# Substitutions in a minibinder against excisionase

A tryptophan marks the site studied here on excisionase, forming a largely hydrophobic patch with phenylalanine, proline and leucine. The site extends to the target's C-terminal helix, which is rich in leucine and aspartate. All structures are modelled, and every effect on binding is computed rather than measured.

Target sequence: MLVKLSEWLKVRFPDGQAPDPRTCRREIDLGTLPGKRIGRTYYVDMEKEKSSSGDAMLDDLLSH

Starting 94-residue minibinder: SLSEKEKLEIFYKKMHSLILKILDKIEDAQKGRASPEELMKKLKKYAKEYQKLSNDPKVKKLLKSKGLSKLAWGISQTKKVLSILYEEIKKMSQ

Predicted complex (target, then binder):
Amino acid sequence: MLVKLSEWLKVRFPDGQAPDPRTCRREIDLGTLPGKRIGRTYYVDMEKEKSSSGDAMLDDLLSH
Amino acid sequence: SLSEKEKLEIFYKKMHSLILKILDKIEDAQKGRASPEELMKKLKKYAKEYQKLSNDPKVKKLLKSKGLSKLAWGISQTKKVLSILYEEIKKMSQ
């Protein structure tokens, strides 16, 4: 489910300690934050973000 | 005199800066102006340091504290960036 970046930030970081939206947009462009840009608006894929982890990717990298 | 939170923030900022330097070098390596093998060596070194940090039980407990959601997210996202950079550099070596 795609959610606007601004709304995702409110839901994901309820303690108010949210990353800068510029960082999030860069992460979407890089592919590290699941989402897409449609026109001028950035969207986050909430389900993929919620289920994704860097730990397995890092373990695989270091096993080689 | 530095708290565990302050040490973690310093580590994150340092490692993030070093990883951005690798990202800046990707284009040079694609054009033959930098060694993909040297970039891979640096990347694996940074990845090992990140894994050591993220497996530390004290760090895991600290990152669950309220007020640290941004730092916890930043550390998690940097691990993903390392994986993407690994795949990009690996392609250059094939």
């Amino acid at each position: 489910m795609l959610v606007k970046l601004s709304e995702w930030l409110k839901v994901r970081f309820p303690d108010g300690q949210a990353p800068d939206p510029r960082t999030c947009r860069r992460e979407i462009d890089l592919g590290t934050l699941p989402g897409k840009r449609i026109g001028r608006t950035y969207y986050v894929d909430m389900e993929k973000e919620k289920s994704s982890s860097g730990d397995a990717m890092l373990d695989d990298l270091l096993s080689h | 005199s530095l708290s565990e939170k302050e040490k973690l923030e310093i580590f994150y900022k340092k490692m993030h800066s070093l990883i951005l330097k690798i990202l800046d070098k990707i284009e040079d390596a694609q054009k033959g102006r930098a060694s993909p093998e040297e970039l891979m060596k640096k990347l694996k070194k940074y990845a090992k340091e990140y894994q050591k940090l993220s497996n530390d039980p004290k760090v895991k407990k600290l990152l669950k504290s309220k007020g640290l959601s941004k730092l916890a997210w930043g550390i998690s996202q940097t691990k993903k960036v390392l994986s993407i950079l690994y795949e990009e550099i690996k392609k250059m070596s094939q």

The binder engages mainly through helices 2 and 4. Each mutant is compared with the parent, the best design so far. Substituted residues always belong to the binder, and their contact partners to the target.

## Leu53Val/Ser76Glu/Val81Gly/Ser83Ala

In helix 4, Val81 touches target Thr32 and Ser83 touches Met57; Leu53 and Ser76 lack steady partners. These four substitutions boost predicted binding and are carried forward. Ala83 keeps Met57, Gly81 only grazes Thr32, and Val53 and Glu76 make no steady contact. Alanine may suit the nonpolar methionine better than serine, but its contribution is not isolated.

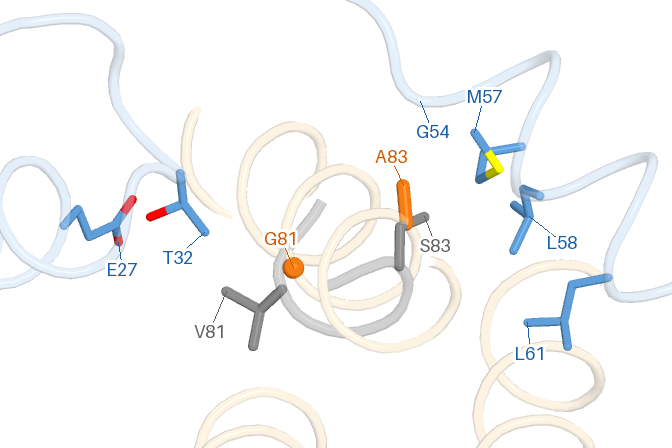
Ser83Ala and Val81Gly near target Thr32 and Met57, with old side chains gray, new ones orange and target residues blue. Dashes in these pictures mark polar contacts in a single prediction; some don't hold up in repeat predictions, and the text doesn't count them.

## Glu4Leu/Leu68Phe/Tyr86Gln

Tyr86, in helix 4, lies against target Met57, Asp60 and Leu61, hydrogen-bonding to Asp60; Leu68 grazes Asp15, and Glu4 has no partner. The predicted outcome is a loss. Gln86 retains Asp60 and Leu61 but loses Met57, so reduced packing may contribute.

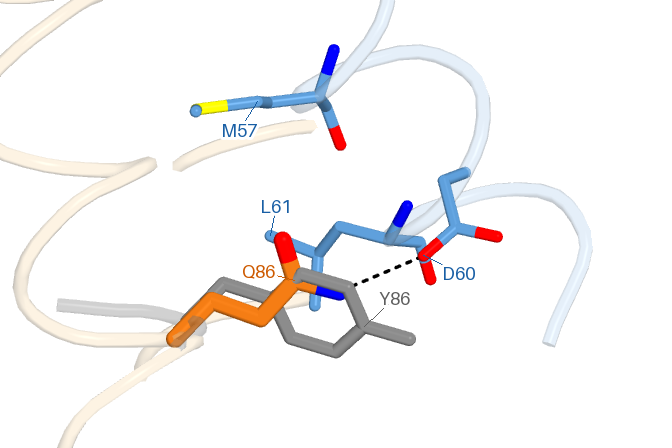
Tyr86Gln with target Met57, Asp60 and Leu61.

## Tyr86Leu

The same tyrosine, spanning target Met57, Asp60 and Leu61, now changes alone. For predicted binding, Tyr86Leu is beneficial, and it joins the parent. Leu86 only brushes Leu58, Leu61 and Leu62, while binder Gln51 gains contacts with target Asp55 and Leu58. The Asp60 hydrogen bond appears dispensable, and the benefit may be indirect.

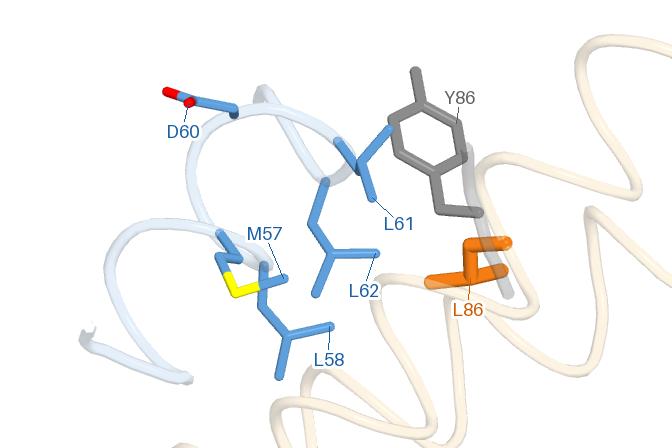
Tyr86Leu with target Leu58, Asp60, Leu61 and Leu62.

## Trp73Met

Trp73, in helix 4, sits among target Trp8, Phe13, Pro19, Cys24, Glu27 and Leu33. Trp73Met makes the design a much poorer predicted binder, with no reliable placement on the target. A flexible methionine probably cannot fill the space occupied by the broad indole ring.

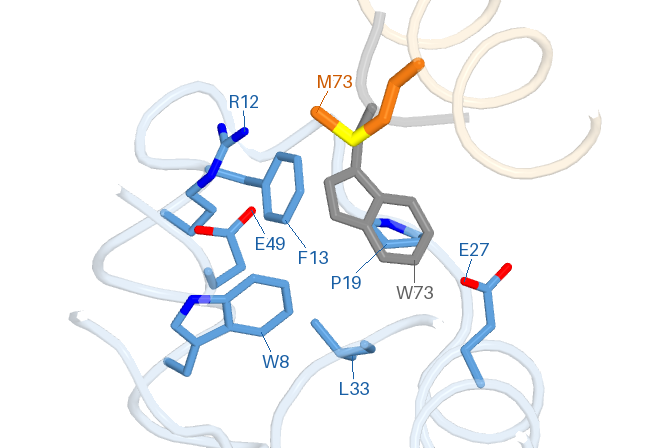
Trp73Met overlaid on the parent's pose, with target Trp8, Phe13 and Pro19.

## Gln51Phe/Gly67Ser/Ser69Arg/Lys80His

Gln51, in helix 2, hydrogen-bonds to target Asp55 and Asp59. In helix 4, Ser69 bonds to Asp15 and Lys80 to Ser52, while loop residue Gly67 skims Asp15 and Gln17. Replacing all four sharply reduces predicted binding. The complex is too uncertain to read, though lost hydrogen bonds are a plausible cause.

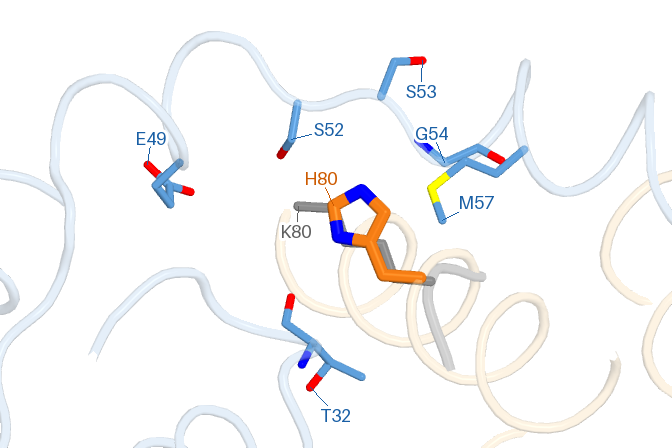
Lys80His with target Ser52, Ser53 and Met57.

## Gln51Glu/Ala83Ser/Glu87Lys

Gln51 bonds to the two aspartates, Ala83 touches target Met57 and Leu58, and Glu87 touches Leu61. The computed outcome is a large loss. Glu51 brings negative charge beside Asp55 and Asp59, suggesting repulsion. Ser83 also loses Leu58, whereas Lys87 keeps Leu61.

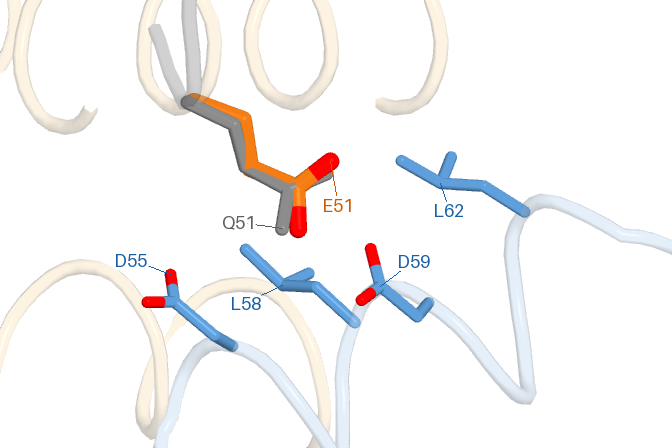
Gln51Glu with target Asp55, Leu58 and Asp59.

## Lys79Ser

Lys79, in helix 4, forms a salt bridge with target Asp55 and lies along Gly54 and Leu58. For predicted binding, Lys79Ser is very harmful. Ser79 reaches only Gly54, suggesting that lysine supplies both the charge and the length this surface needs.

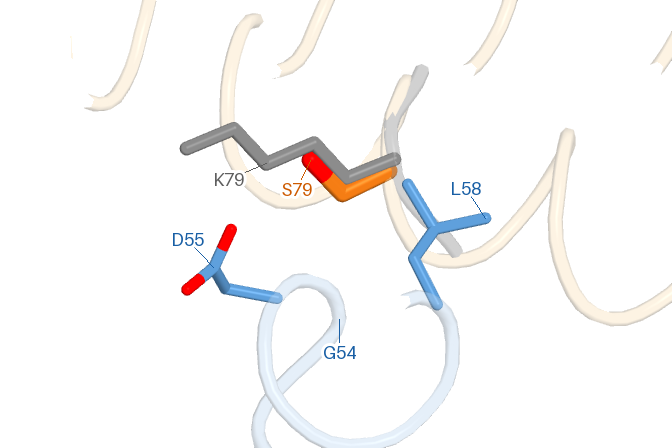
Lys79Ser with target Gly54, Asp55 and Leu58.

## Leu68Ala/Glu76Ser/Leu86Gln/Glu87Lys

In this parent, Glu76 touches target Ser53 and hydrogen-bonds to the Gly54 backbone. Leu86 brushes the C-terminal leucines, Glu87 touches Leu61, and Leu68 has no steady partner. The mutant is predicted to be a far poorer binder. No dependable pose emerges, leaving the cause unresolved.

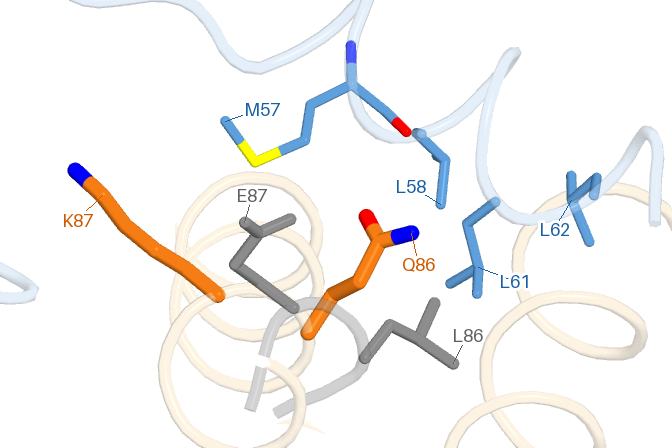
Leu86Gln and Glu87Lys with target Leu58, Leu61 and Leu62.

## Gln51Lys/Trp73Phe/Glu76Ser/Glu87Gln

Trp73 covers the hydrophobic patch, while Gln51, Glu76 and Glu87 contact the target's C-terminal helix. These substitutions greatly reduce predicted binding, and the binder's position becomes uncertain. The smaller phenylalanine ring may cover the patch poorly, although the other changes could matter as much.

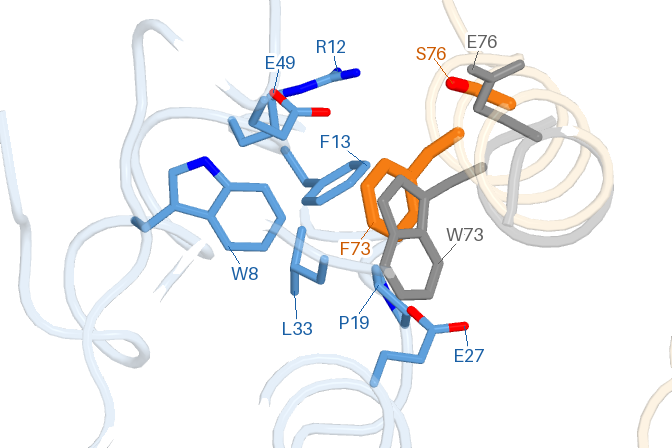
Trp73Phe and Glu76Ser with target Trp8, Phe13 and Leu33.

## Lys48Phe/Ser69Leu/Lys70Val/Gln77Asn

Lys48, in helix 2, touches target Leu62. Ser69 hydrogen-bonds to Asp15, Lys70 to Gln17 through both backbones, and Gln77 to Glu27 and the Thr32 backbone. The predicted result is a loss. All these hydrogen bonds disappear, and Phe48 only grazes Leu62. Leucine's lack of a hydroxyl and asparagine's shorter reach may both contribute.

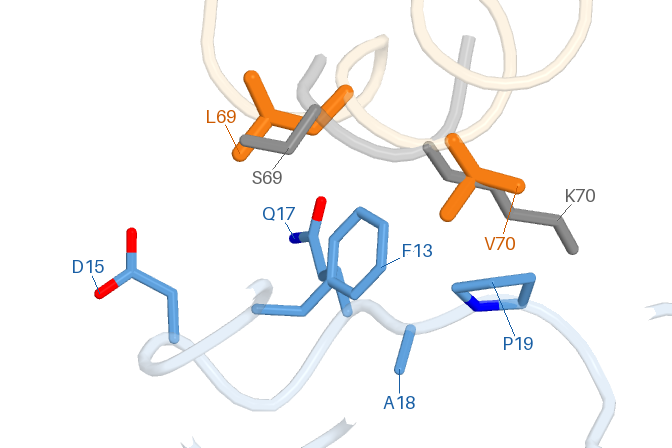
Lys70Val and Ser69Leu with target Asp15, Gln17 and Pro19.

## Gln51Ser/Lys70Met/Glu87Asp

Gln51 bonds to target Asp55 and Asp59, Lys70 lies along Gln17, Ala18 and Pro19, and Glu87 touches Leu61. The combination is very harmful to modelled binding. Met70 and Asp87 preserve their packing, but the Gln17 backbone bond goes, as does binder Ser69's bond to Asp15. Ser51 makes no steady contact, probably being too short.

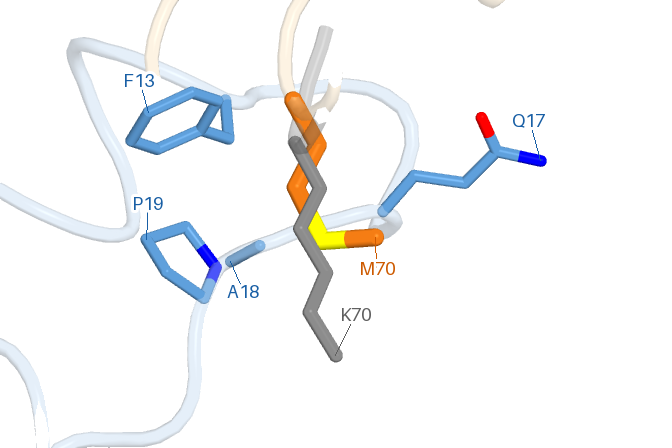
Lys70Met with target Gln17, Ala18 and Pro19.

## Trp73Tyr/Glu76Ser/Ala83Ser/Glu87Lys

Trp73 occupies the hydrophobic patch, Glu76 bonds to target Gly54, Ala83 touches Met57 and Leu58, and Glu87 touches Leu61. This mutant is expected to bind much more poorly than the parent. Tyr73 hydrogen-bonds to Glu27 but loses Cys24, and binder Gln77 loses its own Glu27 bond. Both serines make little or no contact, so the damage may be distributed.

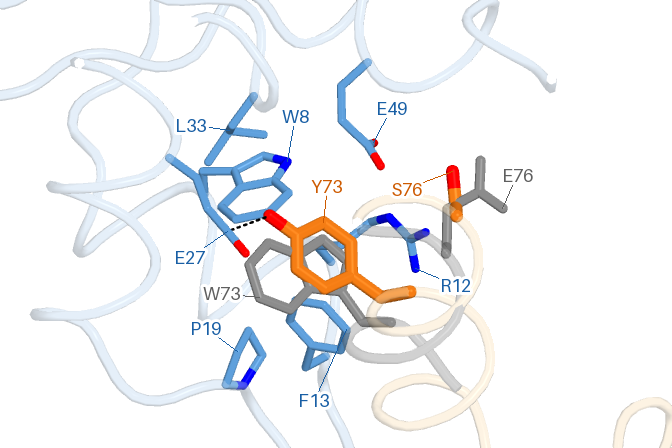
Trp73Tyr and Glu76Ser with target Trp8, Phe13 and Glu27.

## Glu76Ile/Lys79Thr/Leu82Arg/Glu87Gln

Along helix 4, Glu76 bonds to target Gly54, Lys79 pairs with Asp55, Leu82 grazes Leu58, and Glu87 touches Leu61. Changing them cuts predicted binding severely and leaves no reliable pose. Removal of the salt bridge is a likely contributor, given Lys79Ser.

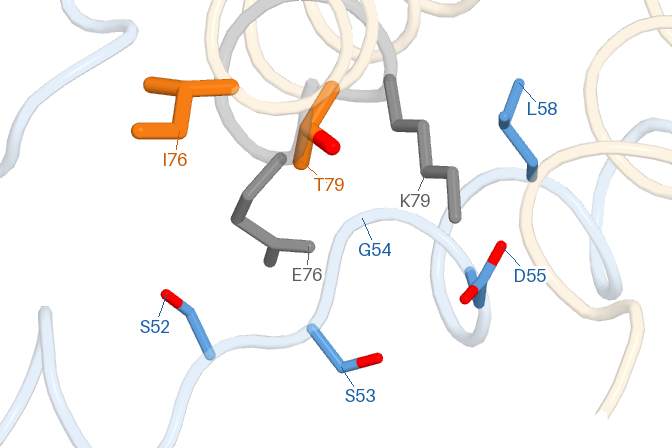
Lys79Thr and Glu76Ile overlaid on the parent's pose, with target Gly54, Asp55 and Leu58.

## Gln51Glu/Leu82Phe/Glu87Pro

Gln51 bonds to the target's aspartate pair, Leu82 skims Leu58, and Glu87 meets Leu61. The computed outcome is a large loss, without a trustworthy complex. Glu51 may again repel the aspartates, and proline may distort helix 4.

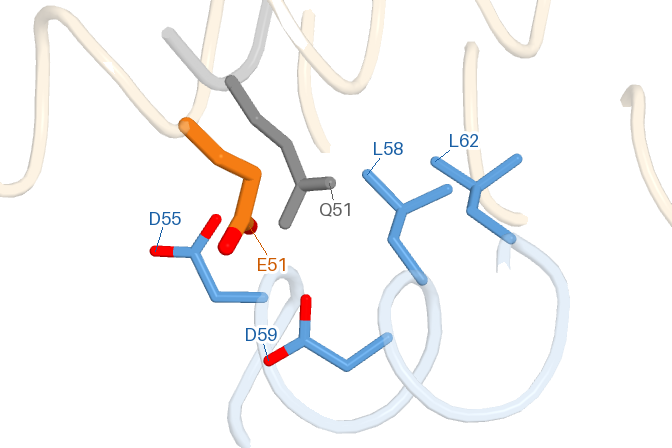
Gln51Glu overlaid on the parent's pose, with target Asp55 and Asp59.

## Ile19Asn/Gly74Lys/Leu86Met

Leu86 brushes target Leu58, Leu61 and Leu62; Ile19 in helix 1 and Gly74 in helix 4 lack steady partners. The combination benefits predicted binding and becomes the parent. Met86 settles against Leu61, binder Ala47 and Leu82 gain Leu58, and binder Ile84 gains Gly31. Methionine's flexible reach may help, though Asn19 and Lys74, still without partners, could act indirectly.

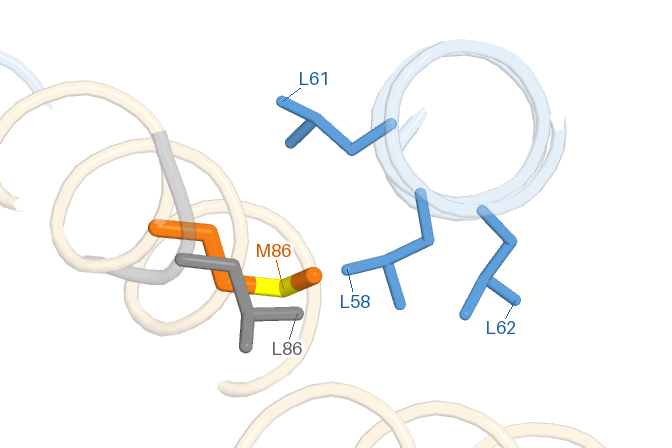
Leu86Met with target Leu58, Leu61 and Leu62.

## Lys48Tyr/Gln51Phe/Lys80Glu

Lys48 touches target Leu62, Gln51 bonds to Asp55 and Asp59, and Lys80 contacts Ser52, Ser53 and Met57. The mutant is a far poorer predicted binder and cannot be placed with confidence. Phenylalanine cannot replace glutamine's hydrogen bonds, and charge reversal at position 80 may add to the cost.

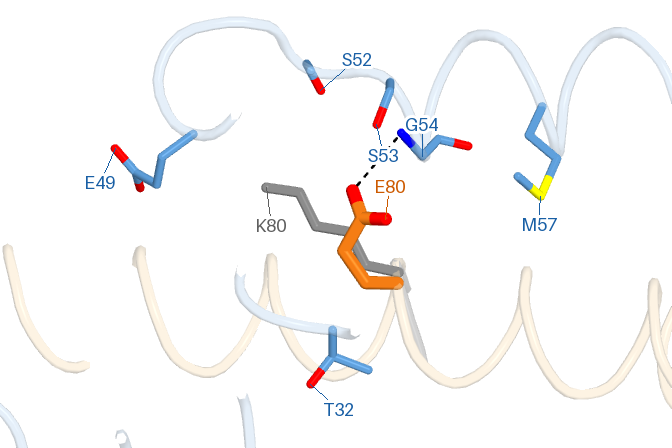
Lys80Glu with target Glu49, Ser52 and Met57.

## Lys48Trp/Gln51Tyr/Ser69Lys/Lys79Tyr

Lys48 meets target Leu62, Ser69 bonds to Asp15, and Gln51 and Lys79 converge on Asp55. These substitutions strongly reduce predicted binding, and no clear pose results. Three bulky aromatics may crowd the target helix while removing the salt bridge.

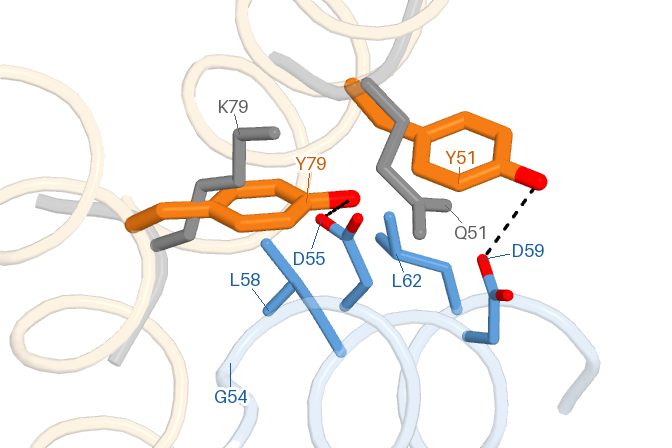
Lys79Tyr and Gln51Tyr with target Asp55, Leu58 and Asp59.

## The resulting design

The best design carries Ile19Asn/Leu53Val/Gly74Lys/Ser76Glu/Val81Gly/Ser83Ala/Tyr86Met. It is predicted to bind far better than the start, with a confidently modelled interface.

Final sequence: SLSEKEKLEIFYKKMHSLNLKILDKIEDAQKGRASPEELMKKLKKYAKEYQKVSNDPKVKKLLKSKGLSKLAWKIEQTKKGLAILMEEIKKMSQ

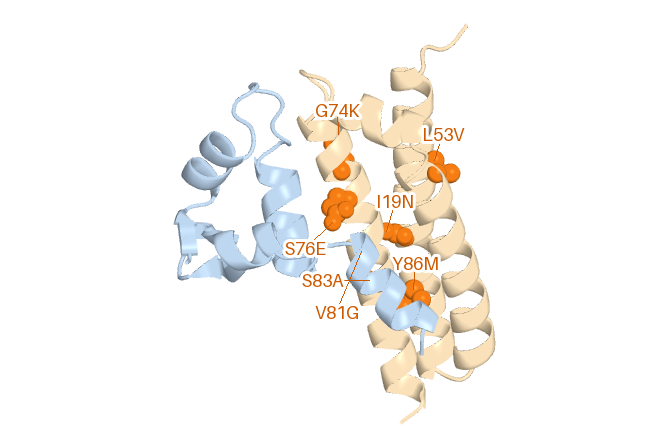
The final complex, with the target pale blue, the binder pale orange and side chains that differ from the start as orange spheres.

## What the predictions favor

Single substitutions point to two binder anchors: tryptophan at 73 for the patch around target Trp8, and a long, positive lysine at 79 for target Asp55. Around them, the predictions favor hydrogen bonding from binder Gln51 to target Asp55 and Asp59, Ser69 to Asp15, Glu76 to Gly54, Gln77 to Glu27, Lys80 to Ser52, and the Lys70 backbone to Gln17. That evidence comes only from combined substitutions.

Against target Met57, Leu58 and Leu61, the predictions favor a small alanine at binder position 83 and a nonpolar, nonaromatic leucine or methionine at 86. They disfavor shrinking Trp73, removing the charge of Lys79, and combinations that make position 51 charged, short or aromatic. Every mutant replacing binder Glu87 also fares poorly, but its own role is unresolved: it never changes alone, and it ends up near the like charge of target Asp60.